User: A binder has to strip water from a patch of protein and offer something in return: partners for its charged and polar groups, and a close fit against its greasy ones. How can a nanobody meet those terms on this ASCH domain-containing protein from Cyclobacteriaceae?

Target: MLLGFKKQFTGPILDGTKIFTIREKRKIEPKIGEKLHMYSGLRTKHTELISKEHTLTGIQTVNMLVSKSINRLKVVIYVDDSCLTETQLKMFIQSDGFENIEEFSDFWLEGIFYNKYGYRSIVKNNFVMYHWTGFRF

Starting nanobody: QVQLVESGGGLVQAGGSLRLSCTASGRTLSDVNMAWFRQAPGKEREFLATVKWIEGTTYYMDSVKGRFTISRDKGKNTVYLQMDSLKPEDTAVYYCTAVYLDGGVQRYWGQGTQVTVSS

Folding the sequences together gives this model.
């Protein structure tokens, strides 16, 4: 399975911080035990290998809402239809390779502008986590 | 709580060398990855190298491969970054990290040490 990442995730993948990736669900899902070939800058002249050491160990479903206004940040994540607690959300954010909830939110809100009500938001359905460790939510 | 203290930064001429140290305290180093990052003014933080504490296995970014060497001394709870053939582009604040892999993922950052490479 070929996976492309933004360059910011090279460190977190290699130092073990990032242990899954969130992707739109495929029509044909990969099989457990399939090798993960991880690159940054995929299909560009700056393509760099990150890792080939990992295999797909599991798949969990993800639904999420990210909403940000000037004074409020709301992140709600469901994994396998269970809403993450505040503690689980913190772990999810760090385990996806982000330092904090603000960095996670800005990543997903990239290119989304404030509306006339003063907030930016996205809803992501039909997404999955592809795992390469034994850790589960 | 984990504390990481970097040292060994300073001013050096291009082509010169420096050795950075990072000493960890507050938690036993076992299933841990140690790493070095840097951040130049106005740029994003950049990953450089990592070492697995137990195994000693290393990885380097291409930008520093062949010039920088990460190592550890288990007896001193210390990770090192030997920096050779330094260039003005290496001028940055250098940060040590420790990533604990037991029971979840927890990353800790040092305060950073300044490295300035003059032309």
């Amino acid at each position: 399975m070929l996976l492309g990442f933004k360059k910011q995730f090279t460190g977190p993948i290699l130092d073990g911080t990032k242990i899954f990736t969130i992707r739109e669900k495929r029509k044909i899902e990969p099989k457990i035990g399939e090798k993960l070939h991880m690159y940054s800058g995929l299909r560009t002249k700056h393509t760099e290998l990150i890792s080939k050491e990992h295999t797909l160990t599991g798949i969990q479903t993800v639904n999420m809402l990210v909403s940000k206004s000037i004074n409020r940040l709301k992140v709600v994540i469901y994994v396998d239809d269970s809403c993450l607690t505040e503690t689980q959300l913190k772990m999810f954010i760090q385990s996806d390779g982000f330092e904090n909830i603000e960095e996670f939110s800005d990543f997903w809100l990239e290119g989304i502008f404030y509306n006339k009500y003063g907030y930016r938001s996205i809803v992501k359905n039909n997404f999955v986590m592809y795992h390469w460790t034994g850790f589960r939510f | 709580q984990v504390q990481l203290v970097e040292s060994g930064g300073g001013l050096v001429q291009a082509g010169g060398s420096l050795r950075l140290s990072c000493t960890a305290s507050g938690r036993t180093l076992s299933d841990v990855n140690m790493a070095w990052f840097r951040q130049a003014p106005g740029k994003e933080r950049e990953f450089l190298a990592t070492v697995k504490w137990i195994e000693g296995t290393t990885y380097y970014m291409d930008s520093v491969k062949g010039r920088f060497t990460i190592s550890r001394d288990k007896g001193k709870n210390t990770v090192y970054l030997q920096m050779d053939s330094l260039k003005p582009e290496d001028t940055a604040v250098y940060y040590c990290t420790a990533v604990y892999l037991d029971g979840g993922v927890q990353r800790y950052w040092g305060q950073g040490t300044q490295v300035t490479v003059s032309s």

Expert: The structures and binding effects here all come from computation, and none from measurement. The starting nanobody has no reliable modelled position on the target. Each step makes one or more swaps in the nanobody and is compared with the parent sequence, the best design up to that point. Numbering runs sequentially along each chain and follows no antibody scheme.

User: Which direction does the predicted affinity move with T97H?

Expert: Downward. At the base of CDR3, the third binding loop, a small threonine becomes a bulkier ring. Neither version docks convincingly, so no contact can be blamed, and T97 stays.

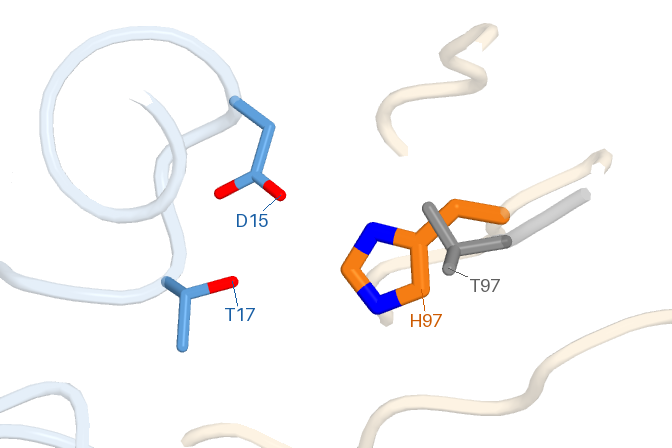
T97H near target D15 and T17, with the old side chain in gray, the new one in orange and target residues in blue. Each close-up shows one of several predicted models, with close polar atoms joined by dashes; some don't hold up in repeat predictions, and the text doesn't count them.

User: Is R107S expected to disrupt association with the target?

Expert: Yes, predicted association suffers. Serine removes a long, positively charged side chain from CDR3. The charge may matter, but the binding geometry is uncertain before and after. The parent sequence keeps its arginine.

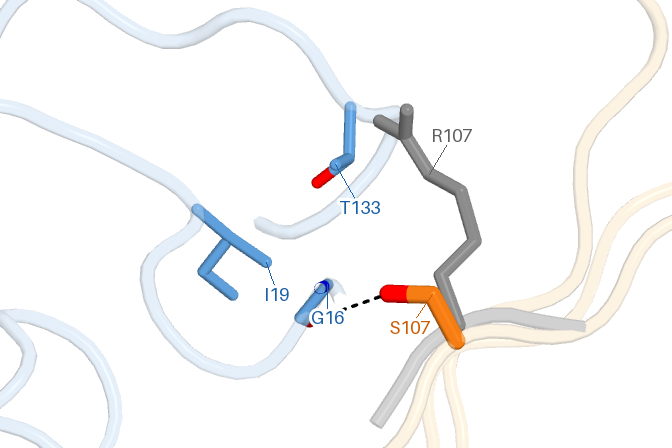
R107S beside target G16, I19 and T133, with the old binder overlaid on the new pose.

User: Is the V99H/V105S variant predicted to be a poorer binder than the parent sequence?

Expert: Yes, a poorer one, and it is dropped. Both CDR3 valines give way to more polar residues. The nanobody still finds no dependable placement, and the effects of the two swaps cannot be separated.

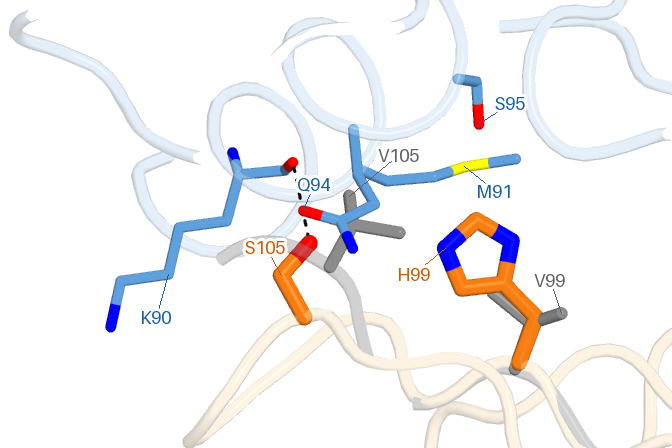
V99H/V105S with target K90, M91, Q94 and S95, the old binder superposed on the new pose.

User: How does R107T look for binding?

Expert: Poor; predicted binding deteriorates, so arginine remains. Threonine, like serine, is short and neutral, which hints that this position benefits from reach or charge. There is no trustworthy complex to check that against.

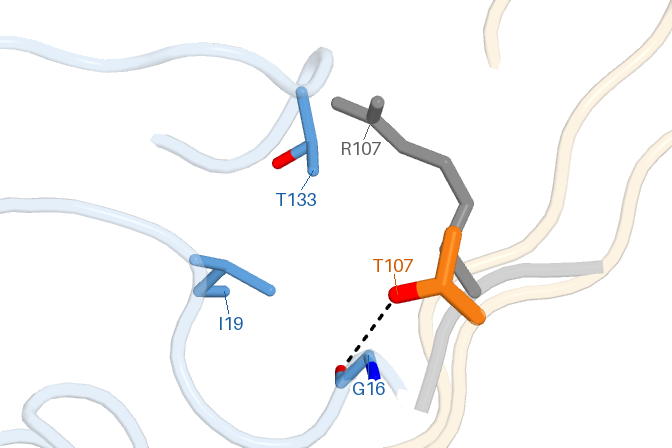
R107T near target G16, I19 and T133, with the old binder laid over the new pose.

User: Is the V99E variant predicted to be the better binder?

Expert: No, it is predicted worse. It puts a negative charge in place of a hydrophobic CDR3 side chain, but the docking is too uncertain to explain the loss. The starting design is still the parent sequence.

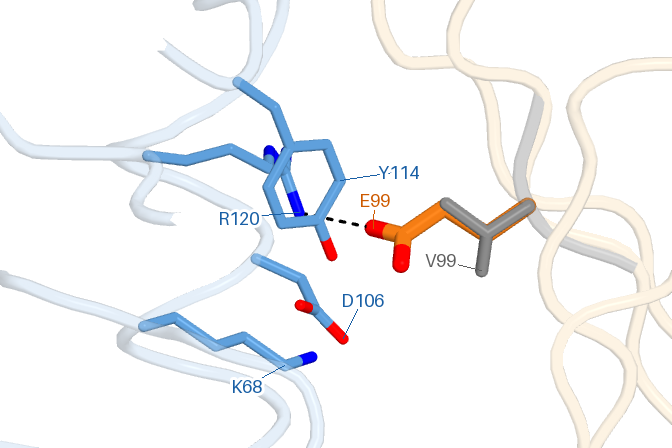
V99E with target K68, D106, Y114 and R120, the old binder aligned to the new pose.

User: Does T50A give better predicted affinity than the parent sequence has?

Expert: Yes, better affinity, and the model now places the nanobody with confidence. A50, in CDR2, rests against target D15. Alanine lacks threonine's hydroxyl and branching, so it plausibly leaves room for that aspartate to settle against the binder. This is an inference, since there is no reliable earlier structure to compare. T50A is carried forward.

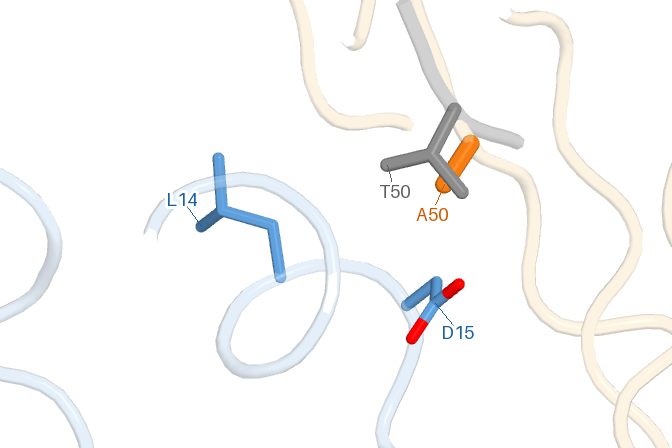
T50A next to target L14 and D15.

User: Which way does the computed affinity go with R107K?

Expert: Upward, by a large margin. Binder R107 forms salt bridges with target D15 and E99, and also hydrogen-bonds to and lies against target T17. Lysine keeps the salt bridges while giving up the T17 contacts. A positive charge suits this acidic pair, and lysine's compact amine may fit more easily than arginine's broad, flat tip, though the contacts alone do not account for so large a gain. K107 joins the parent sequence.

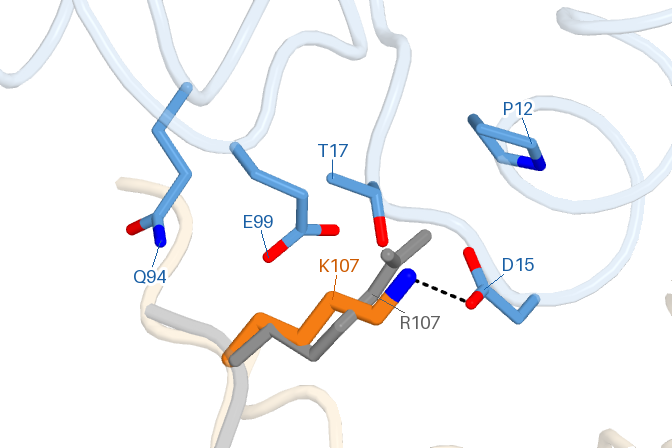
R107K among target P12, D15, T17, Q94 and E99.

User: Does V105T disrupt the modelled association?

Expert: No, it is predicted to promote association, and the swap is kept. In CDR3, V105 sits against target T17 and I19. Threonine has nearly the same shape and preserves that packing, but replaces a methyl group with a hydroxyl. T105 gains hydrogen bonds to the backbone of target T17 and to target S95, and its own backbone also bonds to S95. The likely advantage is that it satisfies polar groups without spoiling the fit.

Elsewhere, binder F37 comes against target D15, binder Y59 leaves target L14, and binder K107 loses its salt bridge to target E99.

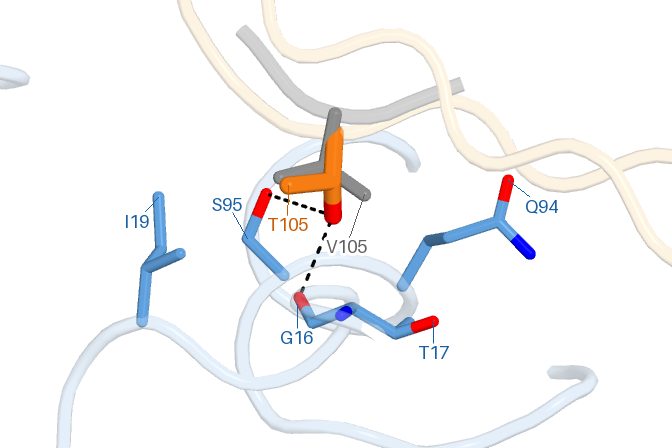
V105T with target G16, T17, I19, Q94 and S95.

User: Is the K107H variant expected to bind more poorly than the parent sequence?

Expert: Yes, far more poorly. In the parent sequence, K107 forms a salt bridge with target D15, leans on target T17 and hydrogen-bonds through its backbone to target Q94. With histidine, the model can no longer settle on a complex. Histidine is shorter and mostly uncharged at neutral pH, so it probably cannot supply the charge that the aspartate needs. Lysine stays.

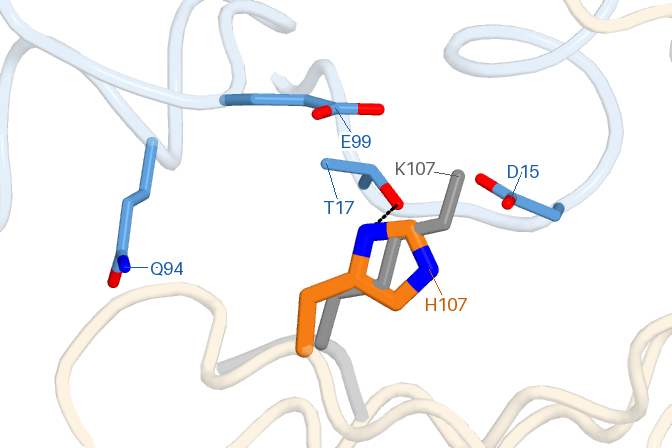
K107H near target D15, T17, Q94 and E99.

User: What is the outlook for binding with L101F/G103S?

Expert: Promising: predicted binding improves. Both positions are in CDR3. L101 only grazes target G16, whereas F101 packs against it. Glycine has no side chain, so a flat ring can lie close to its backbone. G103 brushes target F135, and S103 makes similarly light contact with target M91 and F135. Meanwhile, binder V99 loses its packing against target D15 and T17.

The ring's fit is an appealing explanation, but this step cannot divide the credit between the swaps. Both enter the parent sequence.

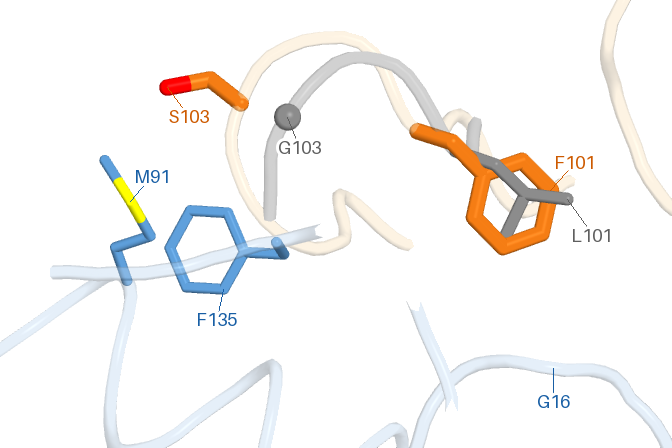
L101F/G103S with target G16, M91 and F135.

User: Do the predictions make T105F the better binder?

Expert: No, it is predicted to be far worse. T105 nestles against target T17 and I19 and hydrogen-bonds to T17's backbone and to target S95. With phenylalanine, the nanobody has no convincing placement at all. The ring has no hydroxyl and is probably too large for the space, so threonine is retained.

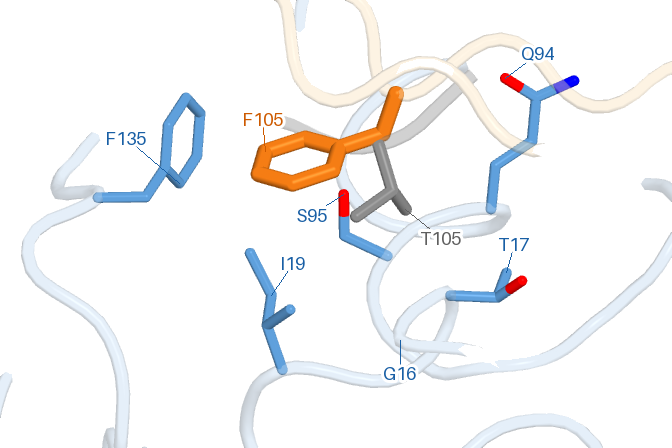
T105F amid target G16, T17, I19, Q94, S95 and F135.

User: Does F101I bring better computed affinity than the parent sequence has?

Expert: No, poorer affinity. Where phenylalanine packs on target G16, isoleucine hardly reaches it, much like the earlier leucine. Binder V99 regains contact with target T17, but that does not make up the difference. A branched side chain seems to cover this flat spot less well than a ring, and F101 stays.

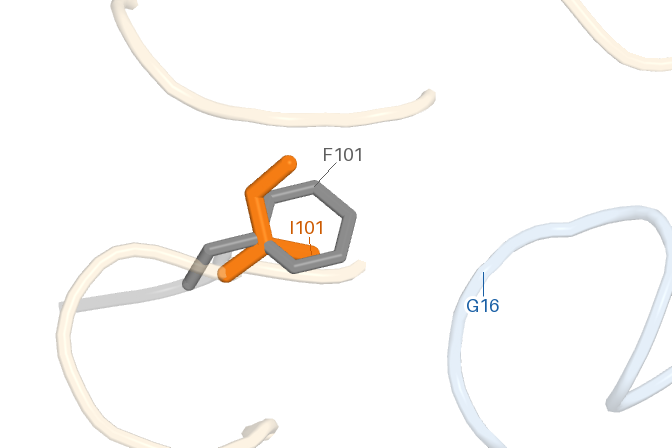
F101I beside target G16.

User: In which direction does F101W move the predicted affinity?

Expert: Downward. Tryptophan packs against target I19 and T133 instead of G16, and binder M61 loses contact with target T10. Being aromatic is evidently not enough: the larger ring system appears to settle elsewhere and disturb the wider fit. Phenylalanine remains in the parent sequence.

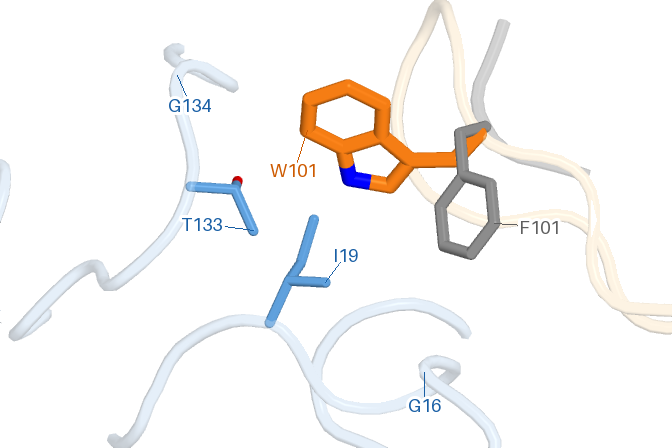
F101W with target G16, I19, T133 and G134.

User: Is T105V predicted to disrupt association?

Expert: Yes, modelled association is weakened, and T105 is kept. Restoring valine preserves the packing against target T17 and I19 but removes the hydrogen bonds to T17's backbone and to target S95. Because the two side chains are so alike in shape, this supports the idea that the hydroxyl is what sets threonine apart.

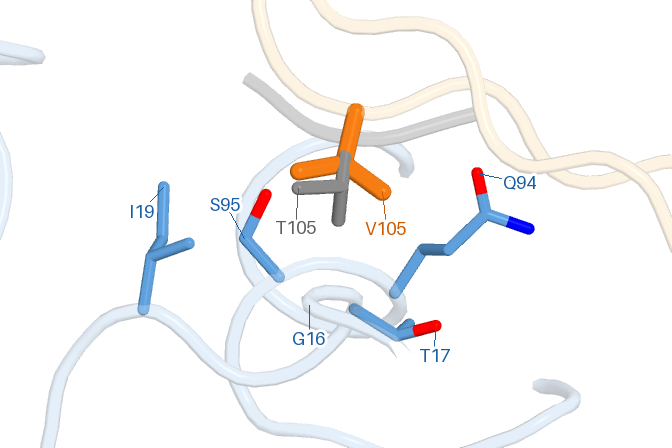
T105V near target G16, T17, I19, Q94 and S95.

User: Is the Y59M variant a poorer predicted binder than the parent sequence?

Expert: No, a roughly equivalent one. In CDR2, Y59 hydrogen-bonds to and packs against target E53. Methionine gives that up and lies against target L14, while binder N33 loses its packing on target D15. The new hydrophobic contact may offset those losses. With no clear gain, tyrosine stays.

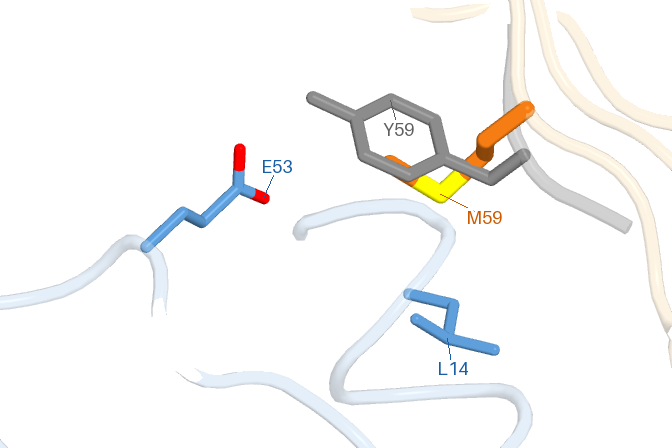
Y59M with target L14 and E53.

User: Which design comes out best overall?

Expert: The one carrying T50A/L101F/G103S/V105T/R107K. It has a confidently modelled interface and is predicted to bind far better than the starting nanobody.

Final nanobody: QVQLVESGGGLVQAGGSLRLSCTASGRTLSDVNMAWFRQAPGKEREFLAAVKWIEGTTYYMDSVKGRFTISRDKGKNTVYLQMDSLKPEDTAVYYCTAVYFDSGTQKYWGQGTQVTVSS

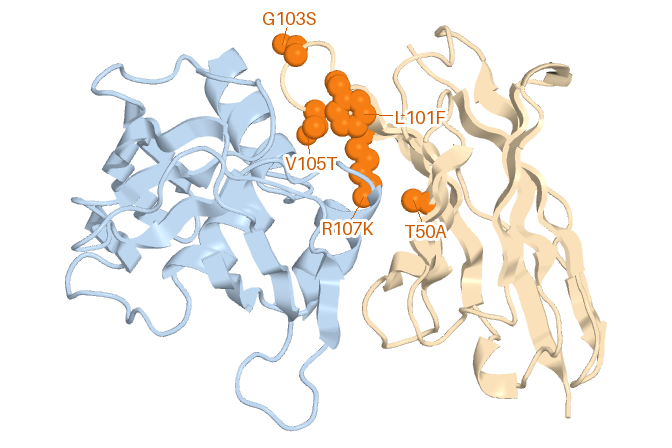
The whole final complex, with the target in pale blue, the binder in pale orange and the side chains that differ from the start as orange spheres.

User: So what does this target want from a binder?

Expert: The predictions favor a binder built around target D15 and its neighbors. Binder N33, F37 and A50 pack around that aspartate, and N33 also hydrogen-bonds to its backbone. K107 supplies the opposite charge, forming salt bridges with target D15 and, in the final model, E99, which binder W109 also hydrogen-bonds to. Framework residues F47 and M61 extend the interface along the target helix bearing T10, G11 and L14, although swaps there are untested.

At binder position 107, the models prefer a long, positive side chain, lysine over arginine, and disfavor short, largely neutral ones. Position 50 does better with a small alanine than with threonine. Position 105 calls for threonine, whose shape fits target T17 and I19 and whose hydroxyl can bond to the polar groups nearby; valine gives up those bonds, and phenylalanine is much worse. Position 101 favors a phenyl ring over target G16, ahead of branched isoleucine or oversized tryptophan. Position 59 accepts tyrosine or methionine, and the separate value of S103 is unresolved. Above all, the predictions argue against losing the positive charge beside target D15 or crowding the space by target T17 and S95.